# Shaping a minibinder against a YlxR family protein

A glycine lies on the exposed face of a helix in this target, a bacterial YlxR family protein. With no side chain, it leaves its backbone open to a partner, with a proline, a tyrosine and several lysines nearby.

Target sequence: MERTCLVTKTKAHPSALLRFTVQNGQLVFDETFKASGRGGYVLKDKVALEKLPKLAGKIAYFLKKKKVEVSLDELEKVKAQALIN

Starting binder, 92 residues: NEEEEEDDEEDEELADRFFNTLEEFIDAVEDDKKSEKYKEKLKEIIKELSKKKKEHLLAAVKFQKKVFILAGYPKKSIEAEKKVVNLIKELI

Computed backbone of the complex, before any changes:
């Protein structure tokens, strides 16, 4: 049930975490936790979310993906979550 | 061959240390003494990794540099990422 945050190494319930996965070579924010495959988790923390571009390489690395892209739209979704949380 | 399984715990610890040190290096772009200190720490961590893992790390940092560009990060921060890309290439 609990998952480990890639940033703080803190274990938390999924409700306190954001989930990231790679779908078709694209890094995506899995809002519903329904996407298949390996997931990377980051605490819902305004500070962590504001520095998400500095975490992008770490997320891709621990997802075991070498060819990853991301859209500006996807980055904006995560940034918006930091503003309302 | 499934050599990835034998190295997963050590790989996670080294990679975690690398990315934490990378963040510190980027945050220190305006301080030459701190920047050089963190660059040397990055170098030592990279040397502990196998060639296959160095190549994976290289791909990850290249991706992060692209994300910095996409997100509109300062030019100095993007240049710091490029320095680390070049450092990894030199140590492969």
């Amino acid at each position: 049930m609990e998952r480990t945050c890639l940033v703080t190494k803190t274990k938390a319930h999924p409700s306190a975490l954001l989930r990231f996965t790679v779908q078709n070579g694209q890094l995506v924010f899995d809002e519903t936790f329904k996407a298949s495959g390996r997931g990377g988790y980051v605490l819902k923390d305004k500070v962590a979310l504001e520095k998400l571009p500095k975490l992008a390489g770490k997320i891709a690395y621990f997802l075991k993906k070498k060819k990853v892209e991301v859209s500006l739209d996807e980055l904006e979704k995560v940034k918006a979550q930091a503003l309302i949380n | 061959n499934e050599e990835e399984e034998e190295d997963d715990e050590e790989d996670e610890e080294l990679a975690d240390r690398f990315f934490n040190t990378l963040e510190e290096f980027i945050d220190a772009v305006e301080d030459d003494k701190k920047s050089e200190k963190y660059k040397e720490k990055l170098k030592e961590i990279i040397k502990e990794l196998s060639k296959k893992k160095k190549e994976h790390l290289l791909a990850a940092v290249k991706f992060q540099k692209k994300v910095f560009i996409l997100a509109g990060y300062p030019k100095k921060s993007i240049e710091a990422e490029k320095k680390v890309v070049n450092l990894i290439k030199e140590l492969i």

The binder covers this glycine, the target's Gly57, with its helices 1 and 3. Each variant is compared with the parent sequence, the best design up to that point. All structures and binding outcomes here are computational estimates, and none has been measured.

## Helix 3 across the glycine

The binder bearing A60P and F63N is predicted to engage the target far less tightly than the parent sequence does. In the parent's helix 3, Ala60 rests on the target's Gly57 and Tyr61, while Phe63 fills a hydrophobic patch that includes Leu27, Ala56 and Val70. The variant has no reliable pose. Proline tends to disrupt helices and asparagine is small and polar, so either could be responsible.

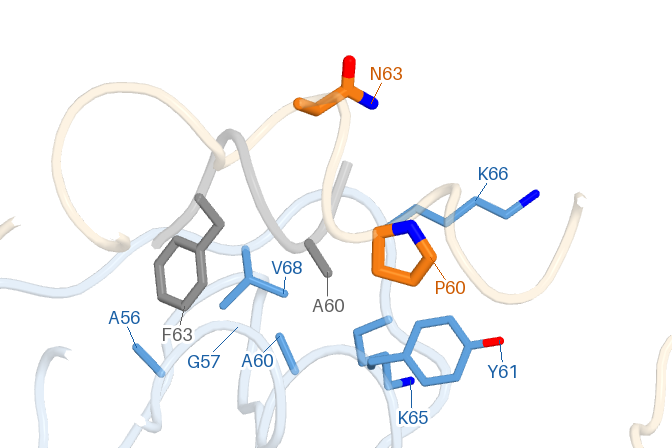
F63N and A60P are overlaid on the parent's pose near target Ala56, Gly57 and Tyr61, with old side chains gray, new ones orange and target residues blue. Each close-up shows one of several predicted models, with close polar atoms joined by dashes; only those that persist from model to model count as bonds in the text.

For D11M, K53M and F68Y, the model expects binding to fall sharply. Met11, in the binder's opening loop, gains a backbone hydrogen bond to the target's Tyr61. On helix 3, Met53 meets the target's Lys64, and Tyr68 keeps the phenylalanine's contacts with Pro53 and Lys54. New salt bridges form elsewhere too, so the contacts do not explain the loss.

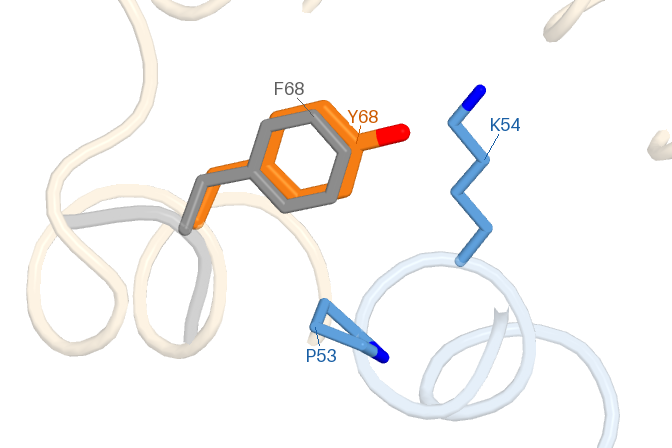
F68Y is shown beside target Pro53 and Lys54.

There is reason to expect that D27L and Q64M make binding much weaker. The parent's Asp27, on helix 1, forms a salt bridge with the target's Lys54, and Gln64, on helix 3, hydrogen-bonds to the Gly57 backbone. Neither hydrophobic replacement can reproduce those polar links, which may be why no dependable pose emerges.

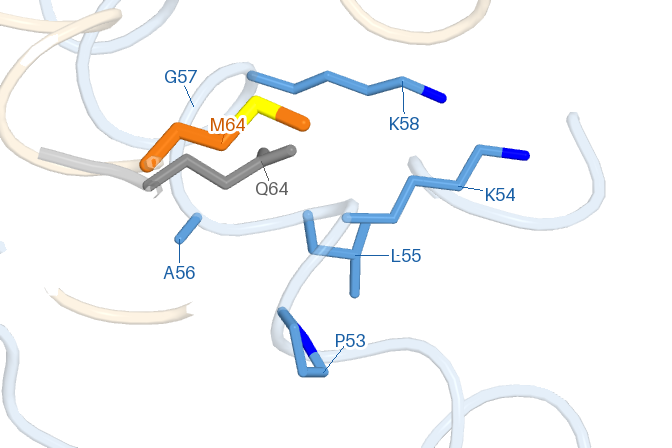
Q64M is shown with target residues Pro53 through Lys58.

## The lysines and the hydrophobic patch

The binder bearing D16E and E23I, both on helix 1, is predicted to hold the target less tightly than the parent sequence does. Glu16 preserves the salt bridges to the target's Lys9 and Lys58. Ile23 gives up the bridge to Lys51 and only grazes Lys54 and Leu55, so a charge pair may have been traded for too little packing.

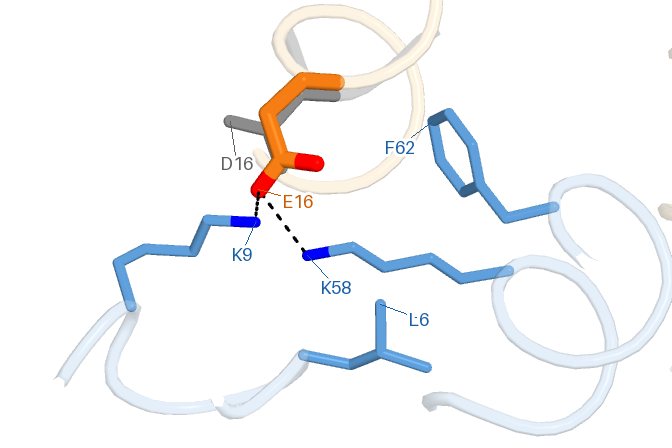
D16E is shown near target Lys9, Lys58 and Phe62.

For L57I and L70F, both on helix 3, the model expects a steep fall in binding. Ile57 still touches the target's Tyr61, and Phe70 keeps Val70, Leu72 and Leu75 but loses Ser71. Packing also disappears elsewhere, including between the binder's Val67 and the target's Leu75, which suggests that the new shapes disturb the helix's seating.

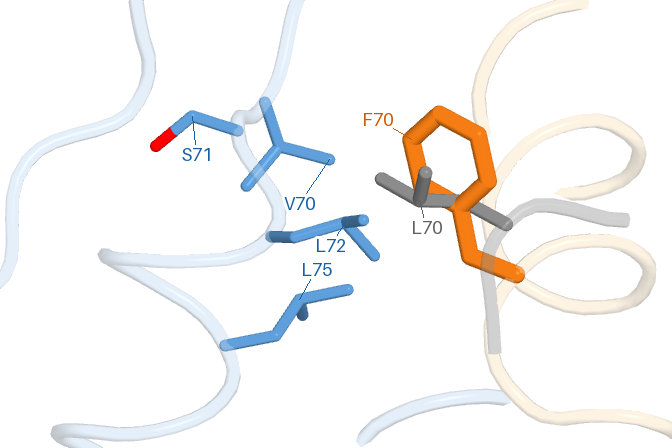
L70F is shown against target Val70, Ser71, Leu72 and Leu75.

There is reason to expect that D11E, D16E and F63Y weaken binding greatly. Loop position 11 remains without a steady partner, and Glu16 keeps only the target's Lys58. Tyr63 hydrogen-bonds to the target's Val68 backbone but loses Leu27 and Val70, and the pose shifts. Its hydroxyl may be poorly suited to that nonpolar patch.

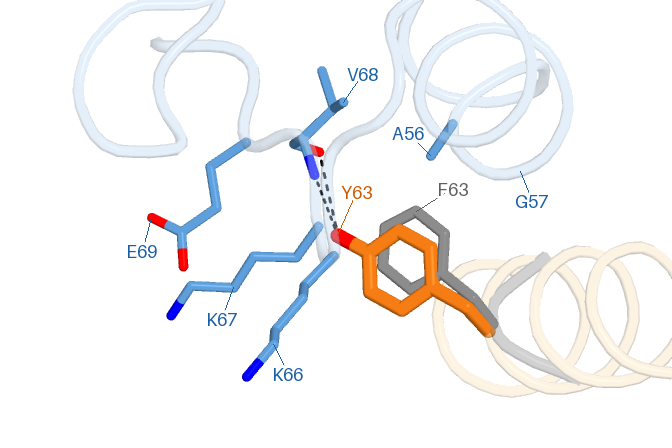
F63Y is shown near target Ala56, Lys67 and Val68, with the parent binder overlaid on the new pose.

## Around the target's Pro53 and Leu75

The binder bearing E4D and F68L is predicted to engage the target more tightly than the parent sequence does. Loop position 4 has no lasting contact before or after. Leu68 packs on the target's Pro53 and Lys54 just as phenylalanine did, so the contacts leave the gain unexplained, though a smaller side chain may fit more comfortably. Both changes enter the parent sequence.

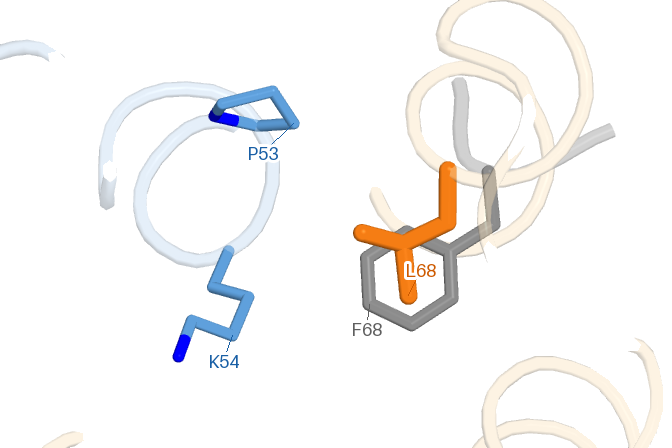
F68L is shown beside target Pro53 and Lys54.

For E23Q and L70F, the model expects binding to drop substantially. Gln23 loses the salt bridge to the target's Lys51 and only brushes Lys54 and Leu55. Phe70 touches Leu72 and Leu75, as leucine did. Both variants containing L70F fare badly, hinting that the ring is too bulky here, although neither isolates it.

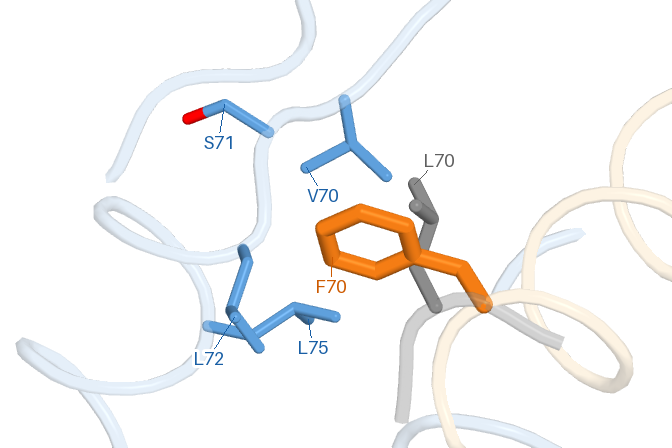
L70F is shown with target Val70, Ser71, Leu72 and Leu75.

There is reason to expect that D7T and Y73E make binding neither stronger nor weaker. Thr7, in the opening loop, loses a salt bridge to the target's Lys64. Glu73, just past helix 3, retains little of the tyrosine's packing on Pro53 and Lys54. These peripheral contacts seem dispensable, but the parent sequence stays.

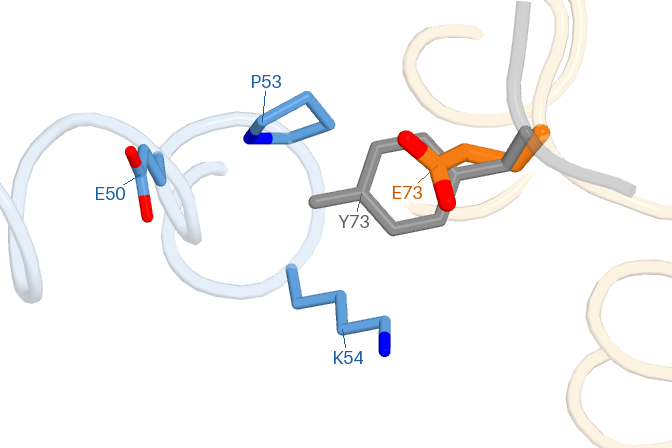
Y73E is shown near target Glu50, Pro53 and Lys54.

The binder bearing K52R and F63I, both on helix 3, is predicted to bind less tightly than the parent sequence does. Position 52 has no stable contact with either side chain. Ile63 keeps the target's Ala60 and Val68 but loses Leu27, Ala56, Glu69 and Val70. Being hydrophobic is apparently not enough without the ring's reach.

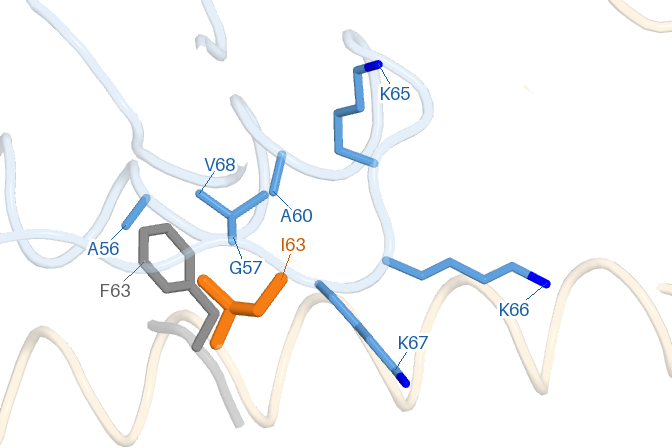
F63I is shown near target Ala56, Ala60 and Val68.

## Where helix 1 meets the target's Lys54 and Leu55

For E23Q and L68I, the model expects binding to hold. Gln23 exchanges the bridge to the target's Lys51 for packing and a backbone hydrogen bond at Lys54, while Ile68 keeps Pro53 and Lys54. The bridge therefore looks replaceable, which casts more suspicion on L70F in the earlier pairing with E23Q. Neither change is kept.

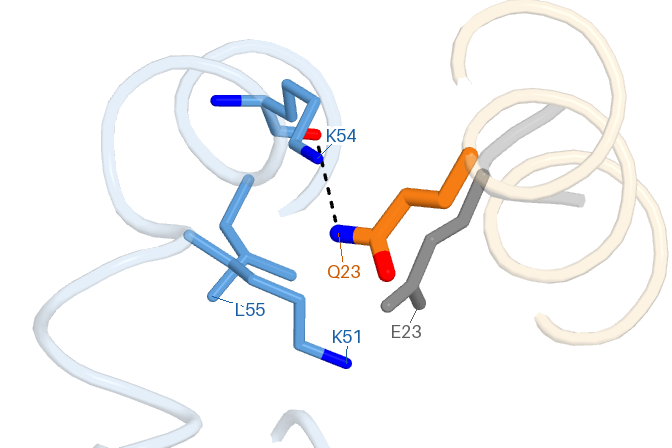
E23Q is shown with target Lys51, Lys54 and Leu55.

There is reason to expect that E23V and A71M make binding stronger. Val23 leaves the target's Lys51 and packs on Lys54 and Leu55, which isoleucine had only grazed. Met71, on helix 3, keeps alanine's contact with Pro53 and extends to Leu75. The binder's Ile26 also meets Lys54, and Gln64 gains Leu55 and a backbone hydrogen bond to Ala56. Fuller packing plausibly underlies the gain, and both changes carry forward.

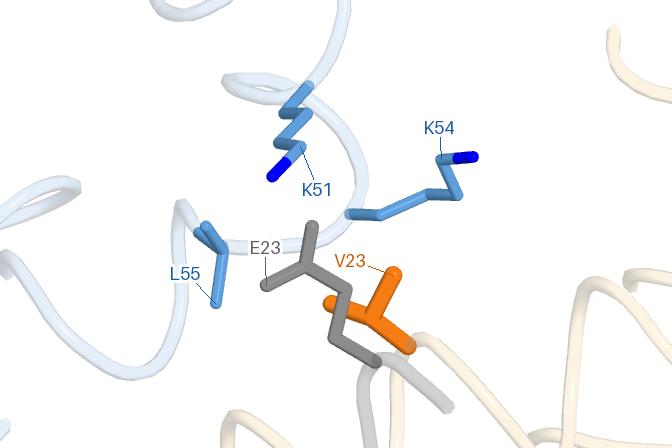
E23V is shown with target Lys51, Lys54 and Leu55.

The binder bearing F19D and L68D is predicted to engage the target much less tightly than the parent sequence does. Phe19, on helix 1, had covered the target's Gly57, Lys58 and Tyr61, whereas Asp19 only skims Leu55. Asp68 hardly reaches Pro53. The binder's Asp8 gains salt bridges to Arg38 and Lys64, but these seem a poor substitute for nonpolar packing, even on a lysine-rich surface.

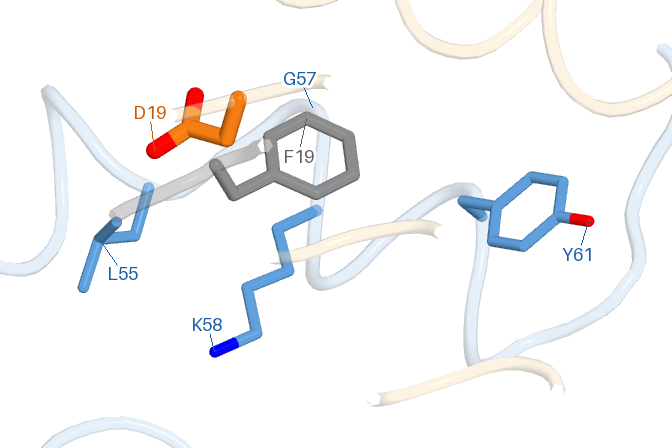
F19D is shown near target Leu55, Gly57, Lys58 and Tyr61.

For F19L, N20I and F63H, the model expects a large fall in binding. Leu19 keeps the target's Lys58 and Tyr61 but uncovers Gly57, and neighboring Ile20 makes only glancing contact, as asparagine did. His63 hydrogen-bonds to the Val68 backbone while losing most of the hydrophobic patch. As with tyrosine, a polar ring appears to settle away from Leu27 and Val70.

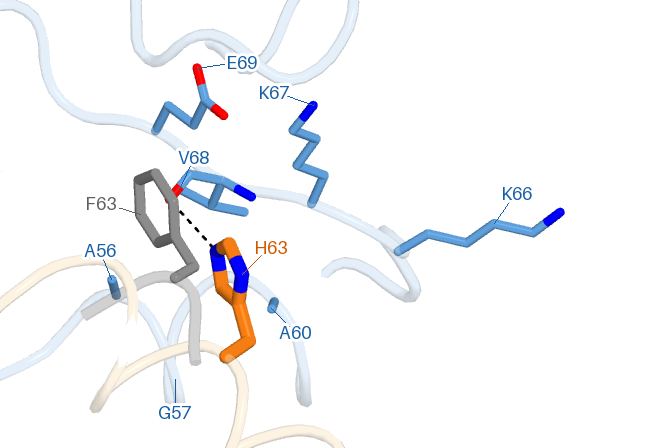
F63H is shown near target Ala56, Lys67 and Val68.

There is reason to expect that I26L, L68F and M71A make binding weaker. Leu26, on helix 1, all but loses the target's Lys54. Phe68 keeps leucine's partners, Ala71 no longer reaches Leu75, and the binder's Val23 and Gln64 both lose Leu55. The reversions at 68 and 71 fit the idea that leucine and methionine help, though I26L may share the blame.

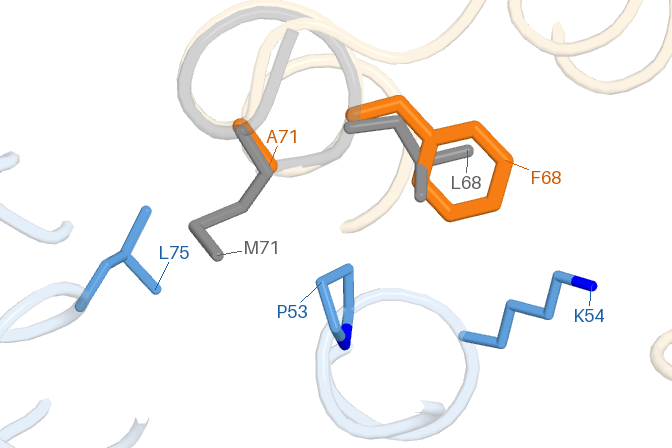
L68F and M71A are shown with target Pro53, Lys54 and Leu75.

## The target's lysine-rich loop and the neighboring helix

The binder bearing D8V, A59D and Q64T is predicted to bind more tightly than the parent sequence does. Loop position 8 stays without a steady contact. Asp59, on helix 3, retains alanine's packing on the target's Lys66 and adds a hydrogen bond to the Lys67 backbone. The shorter Thr64 loses glutamine's Leu55 contact and its bonds to Lys54 and Ala56, but preserves the bond to Gly57.

Elsewhere, the binder's His56 bonds to the target's Lys65 backbone, Phe19 reaches Phe62, and the binder's Lys53 no longer crowds the like-charged Lys64. A better grip on the loop may explain the gain, though no single change can be credited. All three join the parent sequence.

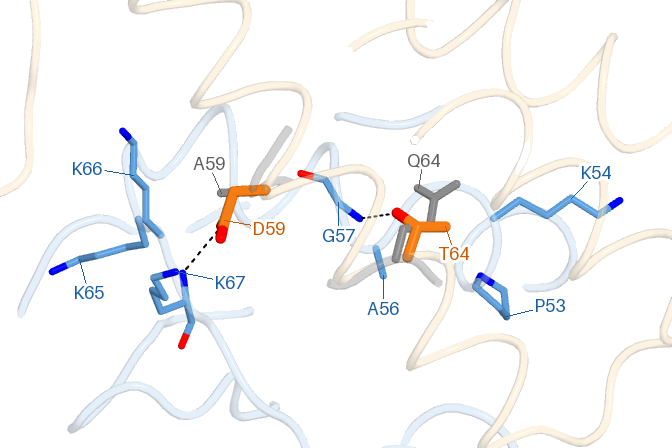
Q64T and A59D are shown near target Lys54, Gly57, Lys66 and Lys67.

For F19Q and D59Y, the model expects binding to fall steeply. No trustworthy pose is found. Glutamine removes the ring that covered the target's Gly57, Lys58, Tyr61 and Phe62, and tyrosine puts bulk where a short acid met the Lys67 backbone. Either could unseat the binder.

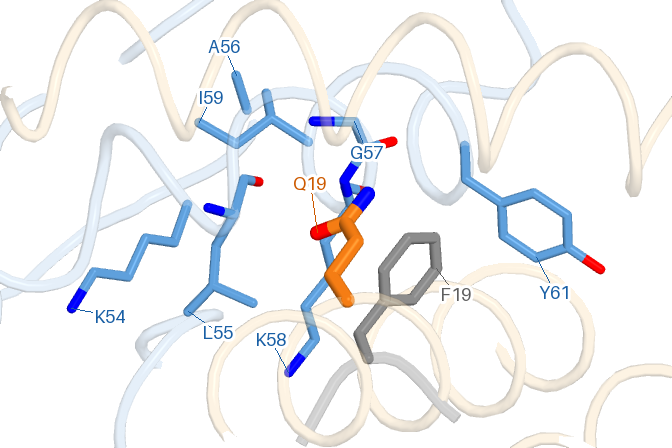
F19Q is overlaid on the parent's pose near target Gly57, Lys58 and Tyr61.

There is reason to expect that E9L, D59F and F63Y make binding far weaker. This variant also lacks a credible pose. Glu9, in the opening loop, had no steady contact to lose. The likelier causes are Phe59, whose ring cannot replace the hydrogen bond to the target's Lys67, and Tyr63, which again brings a hydroxyl to the hydrophobic patch.

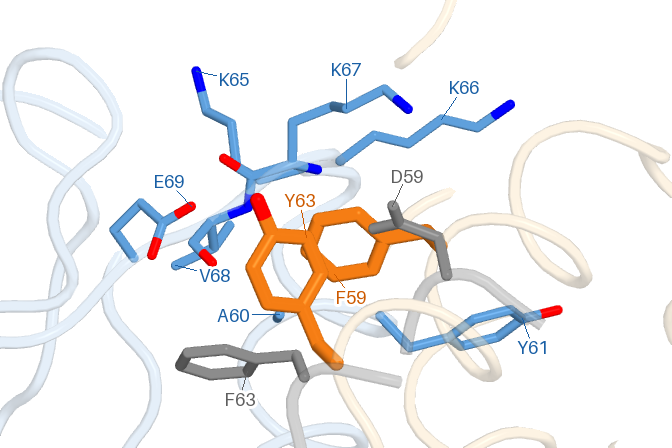
F63Y and D59F are overlaid on the parent's pose near target Ala60, Lys66, Lys67 and Val68.

## The whole interface

The best design carries E4D, D8V, E23V, A59D, Q64T, F68L and A71M. It is predicted to bind far better than the starting binder, with a confidently modelled interface.

Final sequence: NEEDEEDVEEDEELADRFFNTLVEFIDAVEDDKKSEKYKEKLKEIIKELSKKKKEHLLDAVKFTKKVLILMGYPKKSIEAEKKVVNLIKELI

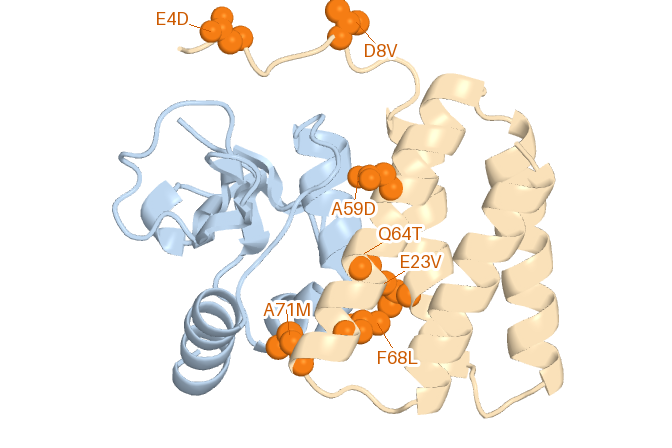
The final complex shows the target in pale blue and the binder in pale orange, with side chains that differ from the start as orange spheres.

The predictions favor a core built on two binder phenylalanines: Phe19 over the target's Gly57, Lys58 and Tyr61, and Phe63 in the patch around Leu27, Ala56 and Val70. Every variant replacing either fares worse, although each also carries other changes. The small Ala60 lies against Gly57 in the best design.

Around the target's Pro53, Lys54, Leu55 and Leu75, the predictions favor aliphatic side chains on the binder: valine at 23, isoleucine at 26, leucine or isoleucine at 68, leucine at 70 and methionine at 71. Polar residues appear most useful where they have a definite partner. Thr64 and Asp59 bond to the target's backbone at Gly57 and Lys67, while Asp16 pairs with Lys9 and Lys58, and Asp27 with Lys54.

The predictions argue against proline at binder position 60, polar or smaller residues at 19 and 63, aromatic rings at 59, 68 and 70, and an acid at 68. Extra salt bridges do not by themselves signal improvement, and the favored design keeps its nonpolar core filled while short polar side chains meet the target's exposed backbone.